# Edits to a minibinder against 7,8-dihydroneopterin aldolase

The target is 7,8-dihydroneopterin aldolase from an unclassified member of the Bacillota.

Target sequence: MDKIAINNISVFGYHGVLPSEQELGQEFQVSLVLGVDLSGLENDRLESVLDYRLAVDAVREIIQGSRCFLLETLAQRIARRLLSFPELQEVTVKVGKPHPPLPGVRGGVFVEIFRRQGEGLPCPEQLT

Starting binder, 63 residues: GESELEDIAKENFQRLLDKYGDAESAYKQFKKAAEVYKDSADSDYFKKKFELIEEFFKELLKQ

Predicted complex (target, then binder):
């Protein structure tokens, strides 16, 4: 599986369970690994360009949008949104708080998930 | 940059006002929440943002 990596997208947001996180917000960092098929790209032309910029825009929209309590929920929203792009076959989403307001946590708090197209979607039971 | 930080601080300030309904209540809650970040990873970003929000409240509370 060919892959596009986008590292350390920085976006300010208000996600979190702590009142101080919801009041004052913090930086969030998102890293993506986009599973794509690049084998059909014969020329340096238009179709090779748009997937990762649209992915960055989608991440910014989600982090700046409706507040989540959990990083897990935030990661799943990002993955679900990105898999709406027909060119994506799979995605790894790592999202976290590099500087959370938690005593003793110096390396940040991060969640990483992996999702494939159609994974976890309920199938209609009309053909079994 | 500095203009992006000011925009974030203005948005945060307005968000606090909207939530608490009056400037004195919002300022009290801002001060309480900011204390939790006191010992967070040292970032000039947070310090500068909180200083801007403090200034916005002080101007508003003058009149």
């Amino acid at each position: 599986m060919d892959k596009i990596a986008i590292n350390n997208i920085s976006v300010f947001g208000y996600h979190g369970v702590l009142p101080s996180e919801q009041e004052l917000g913090q930086e969030f960092q998102v890293s993506l690994v986009l599973g794509v098929d690049l084998s059909g790209l014969e020329n340096d032309r238009l179709e090779s360009v748009l997937d990762y910029r649209l992915a960055v825009d989608a991440v910014r929209e989600i982090i700046q949008g409706s507040r989540c309590f959990l990083l897990e929920t935030l990661a799943q929203r990002i993955a679900r949104r990105l898999l709406s792009f027909p060119e994506l076959q799979e995605v790894t989403v790592k999202v976290g708080k590099p500087h959370p307001p938690l005593p003793g946590v110096r390396g940040g708090v991060f969640v990483e998930i992996f999702r494939r197209q159609g994974e976890g979607l309920p199938c209609p039971e009309q053909l079994t | 940059g500095e203009s992006e930080l000011e925009d974030i601080a203005k948005e945060n300030f307005q968000r606090l006002l909207d939530k608490y309904g009056d400037a004195e209540s919002a300022y009290k809650q801002f001060k309480k929440a900011a204390e939790v970040y006191k010992d967070s990873a040292d970032s000039d970003y947070f310090k500068k943002k909180f200083e801007l929000i403090e200034e916005f409240f002080k101007e508003l509370l003058k009149q």

All structures and effects described here come from computational prediction of the binding interface, not from measurement.

1. The K19E+Y45E+F46Y variant is scored against the starting sequence, and its predicted binding is worse. No reliable pose emerges. In the parent, binder K19 on helix 1 forms a salt bridge with target E23, while Y45 and F46 on helix 3 lie against the target's strand residues F12 and Q26. Glutamate at 19 would replace attraction with repulsion, a plausible but unisolated cause. The parent sequence is retained.

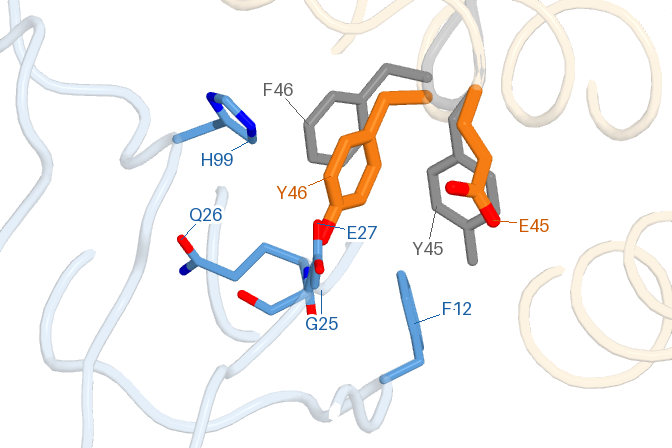
F46Y and Y45E, overlaid on the parent's pose near target F12, Q26 and E27, with old side chains gray, new ones orange and target residues blue. Only one of the repeated predictions is pictured each time, with dashes for its possible hydrogen bonds; the text goes by what most predictions agree on, which may be fewer bonds.

2. Against the target, Y20P+A33L makes for a worse predicted binder, whose placement is uncertain. Binder Y20 normally hydrogen-bonds to target E23, and A33 on helix 2 nestles against target S20, E23 and L24. Proline cannot supply that bond and tends to disrupt helices, while leucine may be too large for the space alanine occupies. Neither edit is kept.

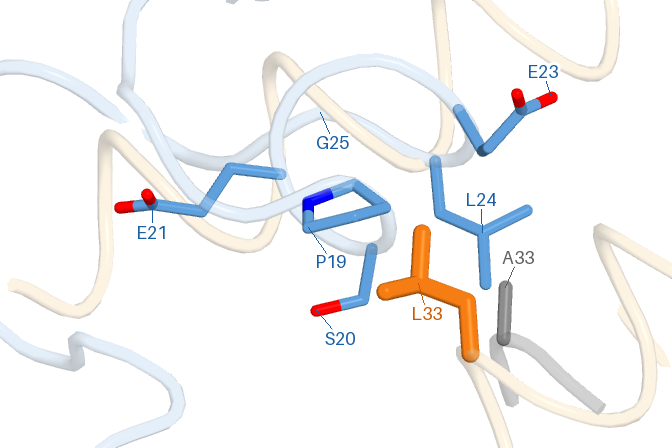
A33L, overlaid on the parent's pose beside target S20, E23 and L24.

3. In silico, Y37E+F46Q should lower affinity for the target, and the complex cannot be modelled with confidence. Binder Y37 on helix 2 covers target S20, L24 and P101 and hydrogen-bonds to the G25 backbone. Glutamate would put a charge on this largely nonpolar patch, although the simultaneous replacement of the binder's F46 ring, beside target Q26, prevents a firm attribution. The parent stands.

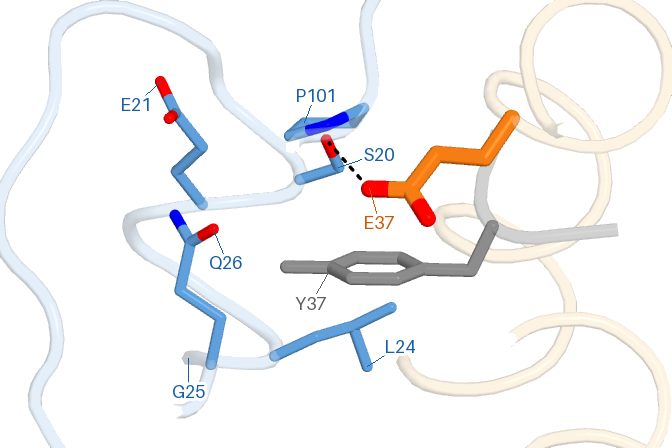
Y37E with target S20, L24, G25 and P101.

4. The N12E+K19E+A41S form of the binder is predicted to grip the target less tightly. It has no dependable pose. In the parent, binder N12 on helix 1 hydrogen-bonds to the backbone of target E23, K19 pairs with its carboxylate, and the loop residue A41 makes no lasting contact. Two new negative charges near an acidic residue probably repel it. The variant is set aside.

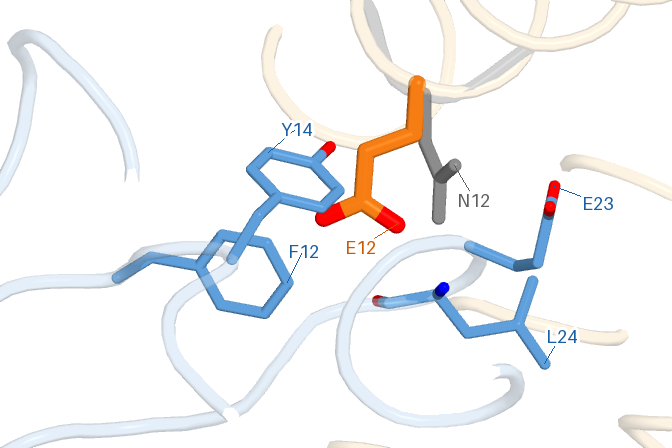
N12E, overlaid on the parent's pose near target F12, Y14, E23 and L24.

5. Variant Y20M+Y37N, scored against the target, shows a predicted loss in affinity. Its binding mode is unresolved. Methionine lacks the hydroxyl that binder Y20 offers target E23, and asparagine is probably too small and polar to cover target L24 and P101 as Y37 does. Either loss could be responsible, and both tyrosines stay.

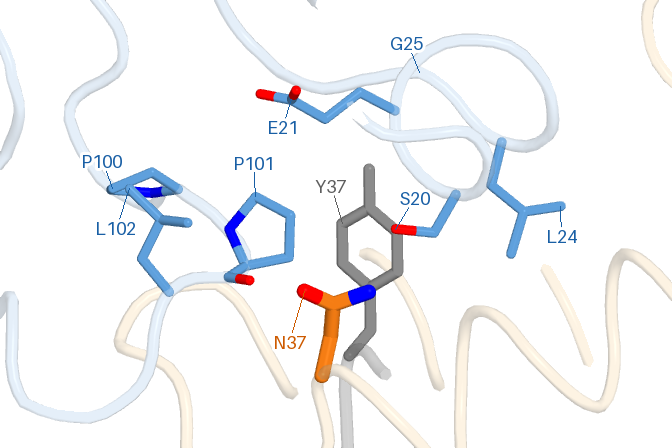
Y37N, overlaid on the parent's pose among target S20, L24, G25 and P101.

6. The I8W+N12V+K19Y variant is expected to bind less tightly than the parent sequence. All three edits lie on helix 1, and no trustworthy pose results. Tryptophan may crowd target F12, which binder I8 touches. Valine cannot reproduce the hydrogen bond from binder N12, nor tyrosine the salt bridge from K19. None is carried forward.

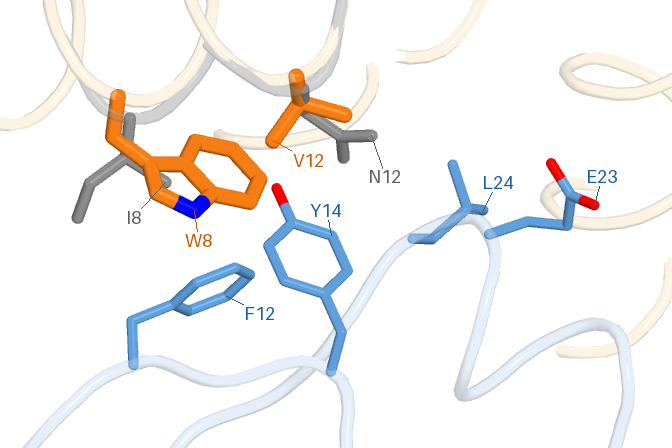
N12V and I8W, overlaid on the parent's pose near target F12, Y14 and L24.

7. When R15H+K19A+A33Q is scored against the parent sequence, its computed binding is worse. Without a credible pose, only the old contacts offer guidance. Binder R15 rests on the target's loop residue Y14, K19 supplies the charge opposite target E23, and A33 sits close to the target helix. Shortening the first two and enlarging the third could each contribute. The parent is unchanged.

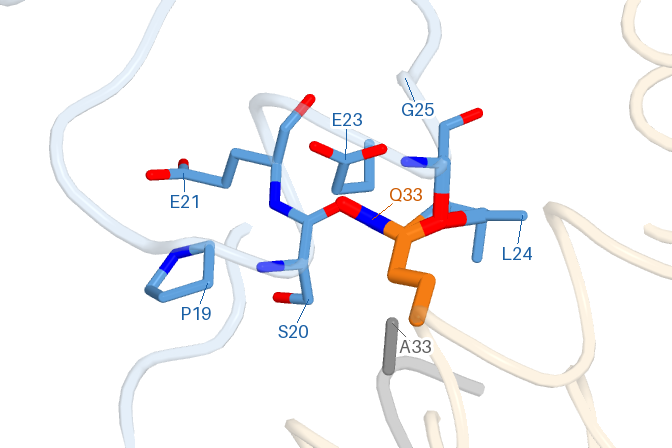
A33Q beside target S20, E23 and L24.

8. Against the target, V36L+K49V makes for an essentially unchanged binder in the prediction. On helix 2, binder L36 touches target P101 where valine touched S20. On helix 3, V49 gives up lysine's contact with target F12 and its hydrogen bond to the L24 backbone. Binder N12 finds new hydrogen-bond partners in target Y14 and L24, and binder S40 meets target H99, so gains may offset losses. The edits are not adopted.

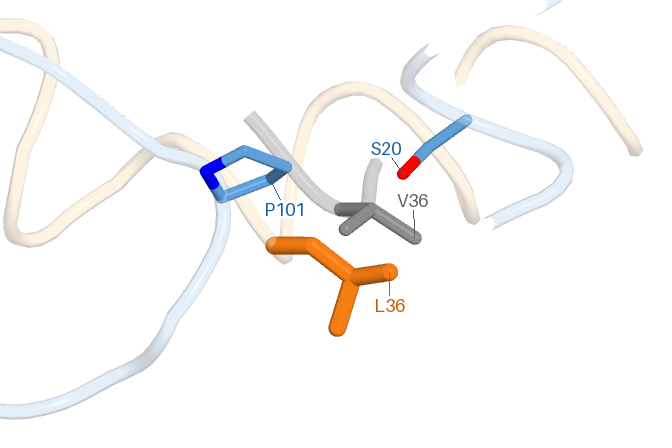
V36L with target S20 and P101.

9. In silico, F46Q should raise affinity for the target substantially. The binder's phenylalanine on helix 3 only lay against target Q26, whereas glutamine hydrogen-bonds to the backbone of neighbouring G25. An amide apparently suits this polar backbone better than a ring does, even though binder L16 loosens its contact with target E23. The result also points to Y37E as the likely liability in variant 3. F46Q enters the parent sequence.

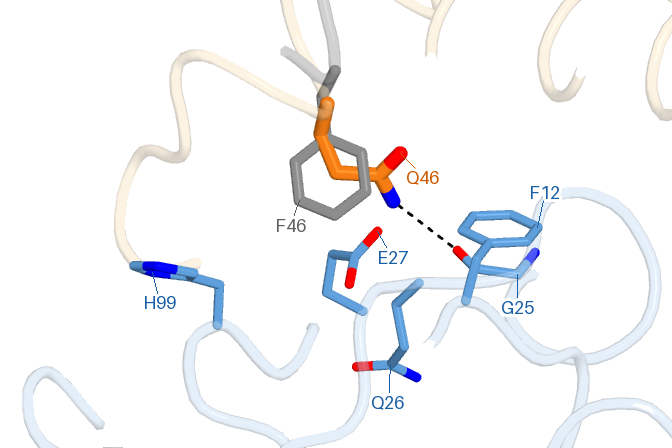
F46Q near target G25, Q26 and E27.

10. The F30D+Y37F+D42E form of the binder is predicted to grip the target far less tightly, with no well-defined pose. In the parent, binder F30 on helix 2 and Y37 both cover target L24, and the backbone of loop residue D42 hydrogen-bonds to target H99. F30D is the most drastic edit, exchanging a ring for a charge beside a leucine, and is the likeliest cause, though it is not tested alone. The variant is discarded.

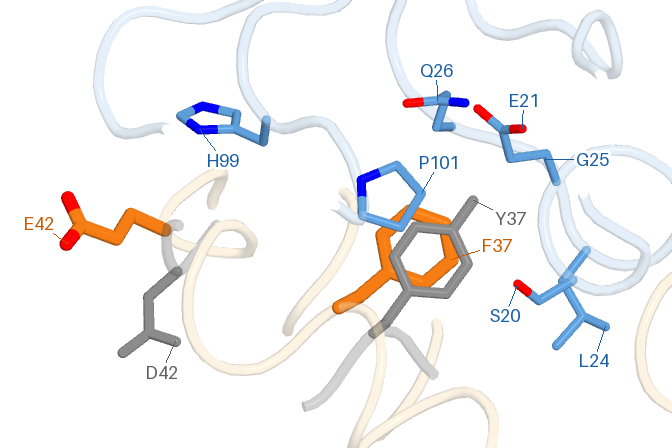
Y37F and D42E near target L24, G25, H99 and P101.

11. Variant R15H, scored against the target, shows a large predicted loss in affinity. Binder R15 lies against the ring of target Y14, whereas histidine only grazes Y14, Q22, E23 and R67. A new hydrogen bond from binder N12 to target Y14 does not make up the difference. Because this is a single edit, the loss belongs to position 15, probably because histidine lacks arginine's reach and reliable positive charge. R15 is retained.

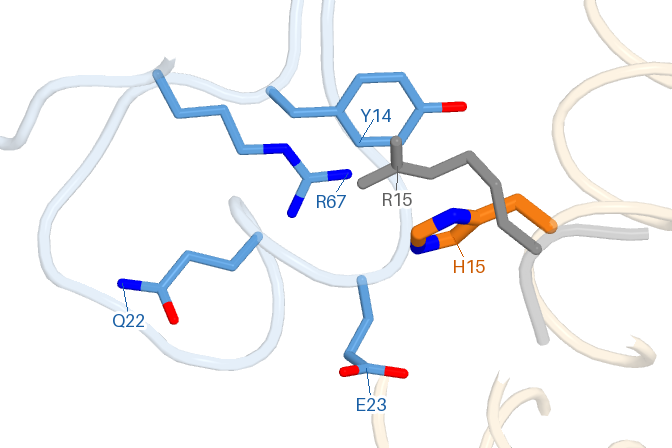
R15H among target Y14, Q22, E23 and R67.

12. The L16F+V36I+F50K variant is expected to bind much less tightly than the parent sequence. Binder F16 on helix 1 meets target E23 and L24 more fully than leucine did, and I36 extends valine's contact with target S20 to L18 and P101. However, K50 on helix 3 abandons the contact that F50 made with target L24, and binder Y20, Y37 and S43 also lose packing. Uncovering L24 may outweigh the added contacts. The parent stands.

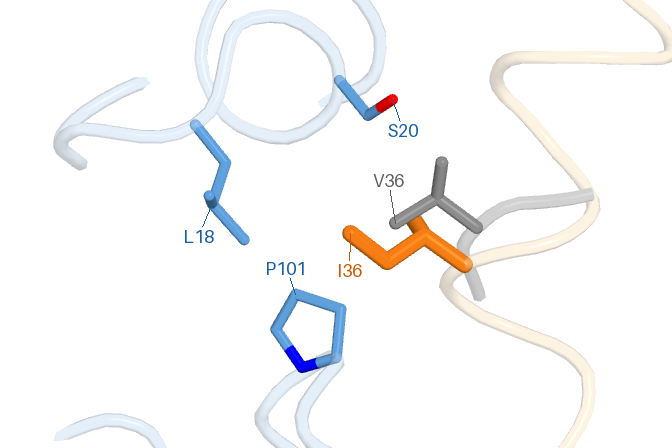
V36I with target L18, S20 and P101.

13. Scored against the parent sequence, V36Q+K49L has far worse predicted binding. Binder Q36 adds a hydrogen bond to target S20, but the backbone of binder A33 loses its own bond to that serine. L49 still touches target F12 yet cannot bond to the L24 backbone, and binder R15 moves near the like charge of target R67. Since V49 also lacks the L24 bond in the neutral variant 8, that loss alone is a doubtful explanation. Neither edit is kept.

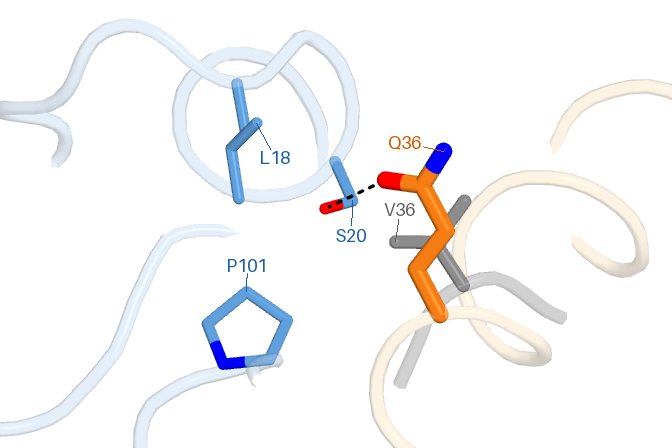
V36Q with target L18, S20 and P101.

14. Against the target, A41L makes for a worse predicted binder. Alanine in the binder's loop only brushes target H99, P100, V105 and R106, and leucine makes no persistent contact at all. The contacts do not readily explain the decline. A41 stays.

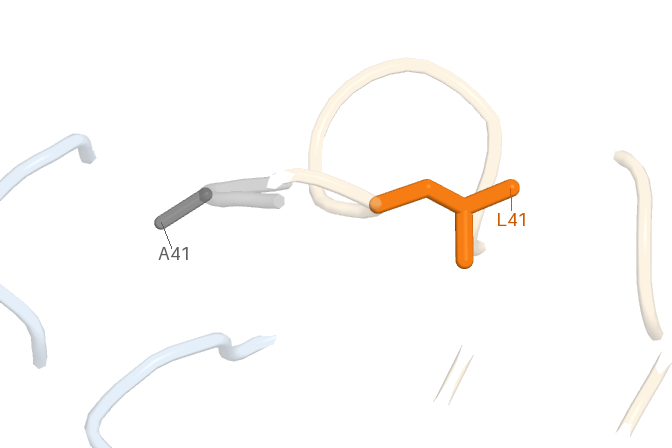
A41L, with the old binder overlaid on the new pose and no target residue near enough to draw.

15. In silico, L16I+K19A+Y45K should lower affinity sharply, and no convincing pose is found. Binder L16 lies at the edge of target E23 and L24, K19 pairs with E23, and Y45 covers target F12 and E27. Every variant that replaces K19 fares worse, which is consistent with a valuable salt bridge, but each carries other edits too. The parent is retained.

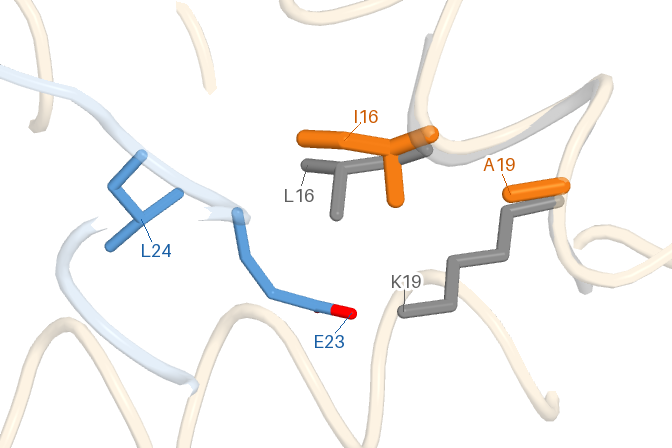
L16I and K19A, overlaid on the parent's pose beside target E23 and L24.

16. The Y37F+S40A+K49R form of the binder is predicted to grip the target more tightly. Binder F37 loses tyrosine's hydrogen bond to target G25 but still covers S20, L24 and P101, and now also E21. Binder R49 keeps lysine's contact with target F12 and bonds to the backbones of both L24 and G25, while Q46 releases G25. Binder A40, like serine, only skims the target's H99–P101 loop. The ring at 37 thus seems to matter more than its hydroxyl, and arginine's several donors may suit the backbone carbonyls. The three edits are adopted together, their separate effects unknown.

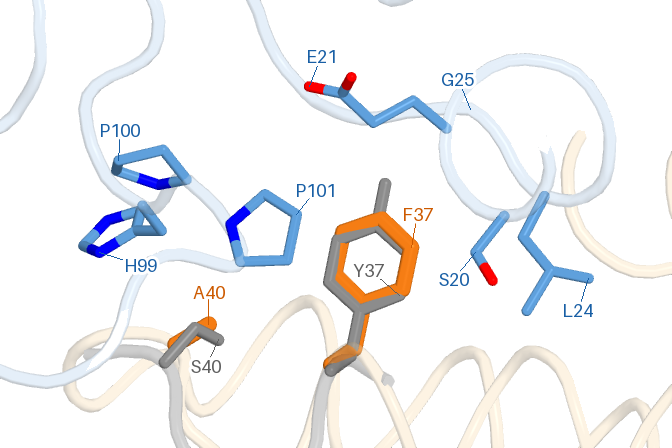
Y37F and S40A near target S20, E21, L24 and P101.

17. Variant I8L+N12T, scored against the target, shows a predicted gain in affinity. Binder L8 touches target F12 as isoleucine did. Binder T12 preserves asparagine's hydrogen bond to target Y14 and adds contact with L24, plausibly because threonine carries both a hydroxyl and a methyl group. Binder E11 also bonds to Y14, and Q46 takes the G25 bond back from R49, though binder R15 loses a bond to target Q22. Both edits join the parent sequence, with the credit undivided.

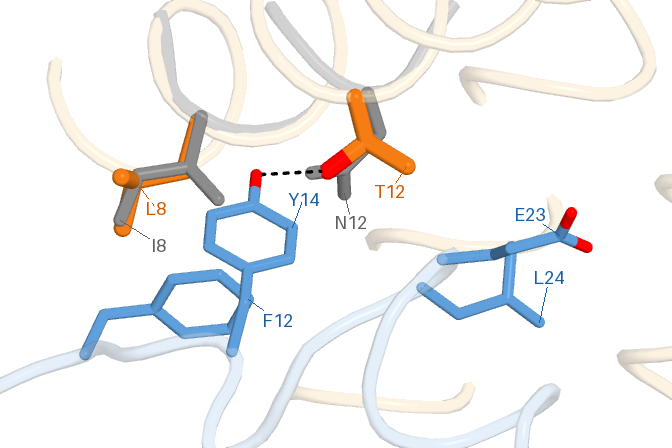
N12T and I8L with target F12, Y14 and L24.

18. The Y20K+R49S variant is expected to bind far less tightly than the parent sequence. Binder K20 fails to engage target E23 as tyrosine did, despite its complementary charge, and S49 no longer reaches target F12 or L24. Binder Q29 picks up E23, but hydrogen bonds to target Y14, S20 and G25 disappear. The two lost contact points seem to unsettle the wider interface. The variant is rejected.

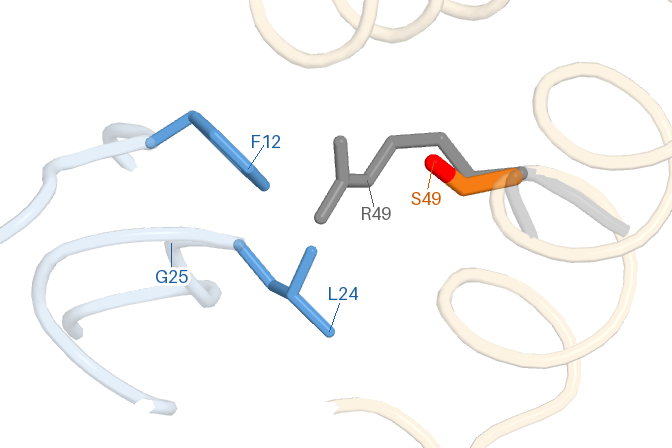
R49S with target F12, L24 and G25.

19. The F30W+F37T+D42N variant is scored against the parent sequence, and its predicted binding is far worse. Binder W30 still meets target L24, but T37 retains only P101 from the patch that phenylalanine covered, and N42 loses the backbone bond to target H99. Binder A33 and V36 also lose interactions with target S20. Removal of the ring at 37 is a likely contributor, as in variants 3 and 5. The parent is kept.

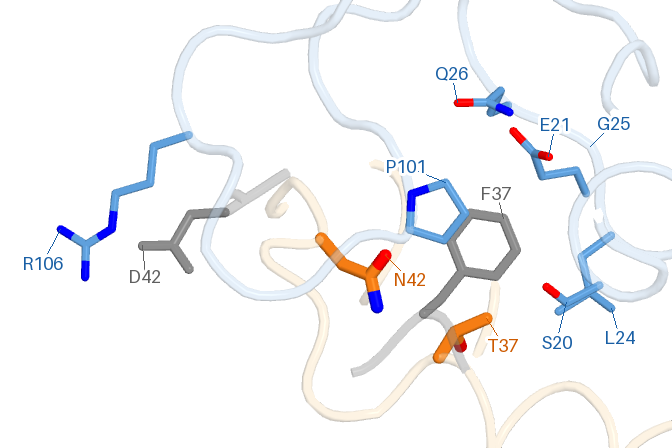
F37T and D42N near target S20, L24, P101 and R106.

The best design overall is variant 17, which carries I8L+N12T+Y37F+S40A+F46Q+K49R. It is predicted to bind far better than the starting sequence, and its interface is modelled with confidence.

Final binder: GESELEDLAKETFQRLLDKYGDAESAYKQFKKAAEVFKDAADSDYQKKRFELIEEFFKELLKQ

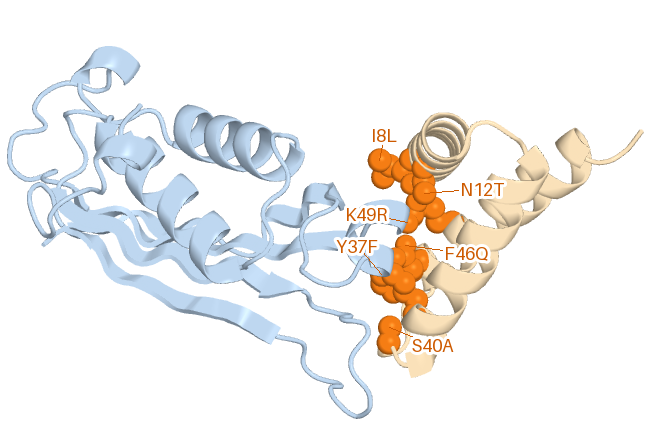
The whole final complex, with the target pale blue, the binder pale orange and the side chains that differ from the start as orange spheres.

The predictions favor a binder that surrounds L24, on the target's short helix, with nonpolar groups and meets its neighbours with polar ones. Binder F30, F37 and F50 supply aromatic cover for L24, with F37 also reaching target P101, while a small A33 and a nonpolar V36 lie against target S20. Target E23 is best served by the positive charge of binder K19 and the hydroxyl of Y20. Target Y14 takes the long side chain of binder R15 and hydrogen bonds from E11 and T12, and target F12 is flanked by binder L8 and R49. The target backbone at L24 and G25 favors the donors of binder R49 and Q46, while the binder's loop meets target H99 through D42 and S43.

The firmest preferences, each isolated by a single edit, are glutamine over phenylalanine at binder position 46, arginine over histidine at 15, and alanine over leucine at 41. On the weaker evidence of combined edits, the predictions disfavor acidic residues near target E23, charged or small polar replacements for the rings around L24, greater bulk at binder position 33, and the loss of binder K19 or Y20.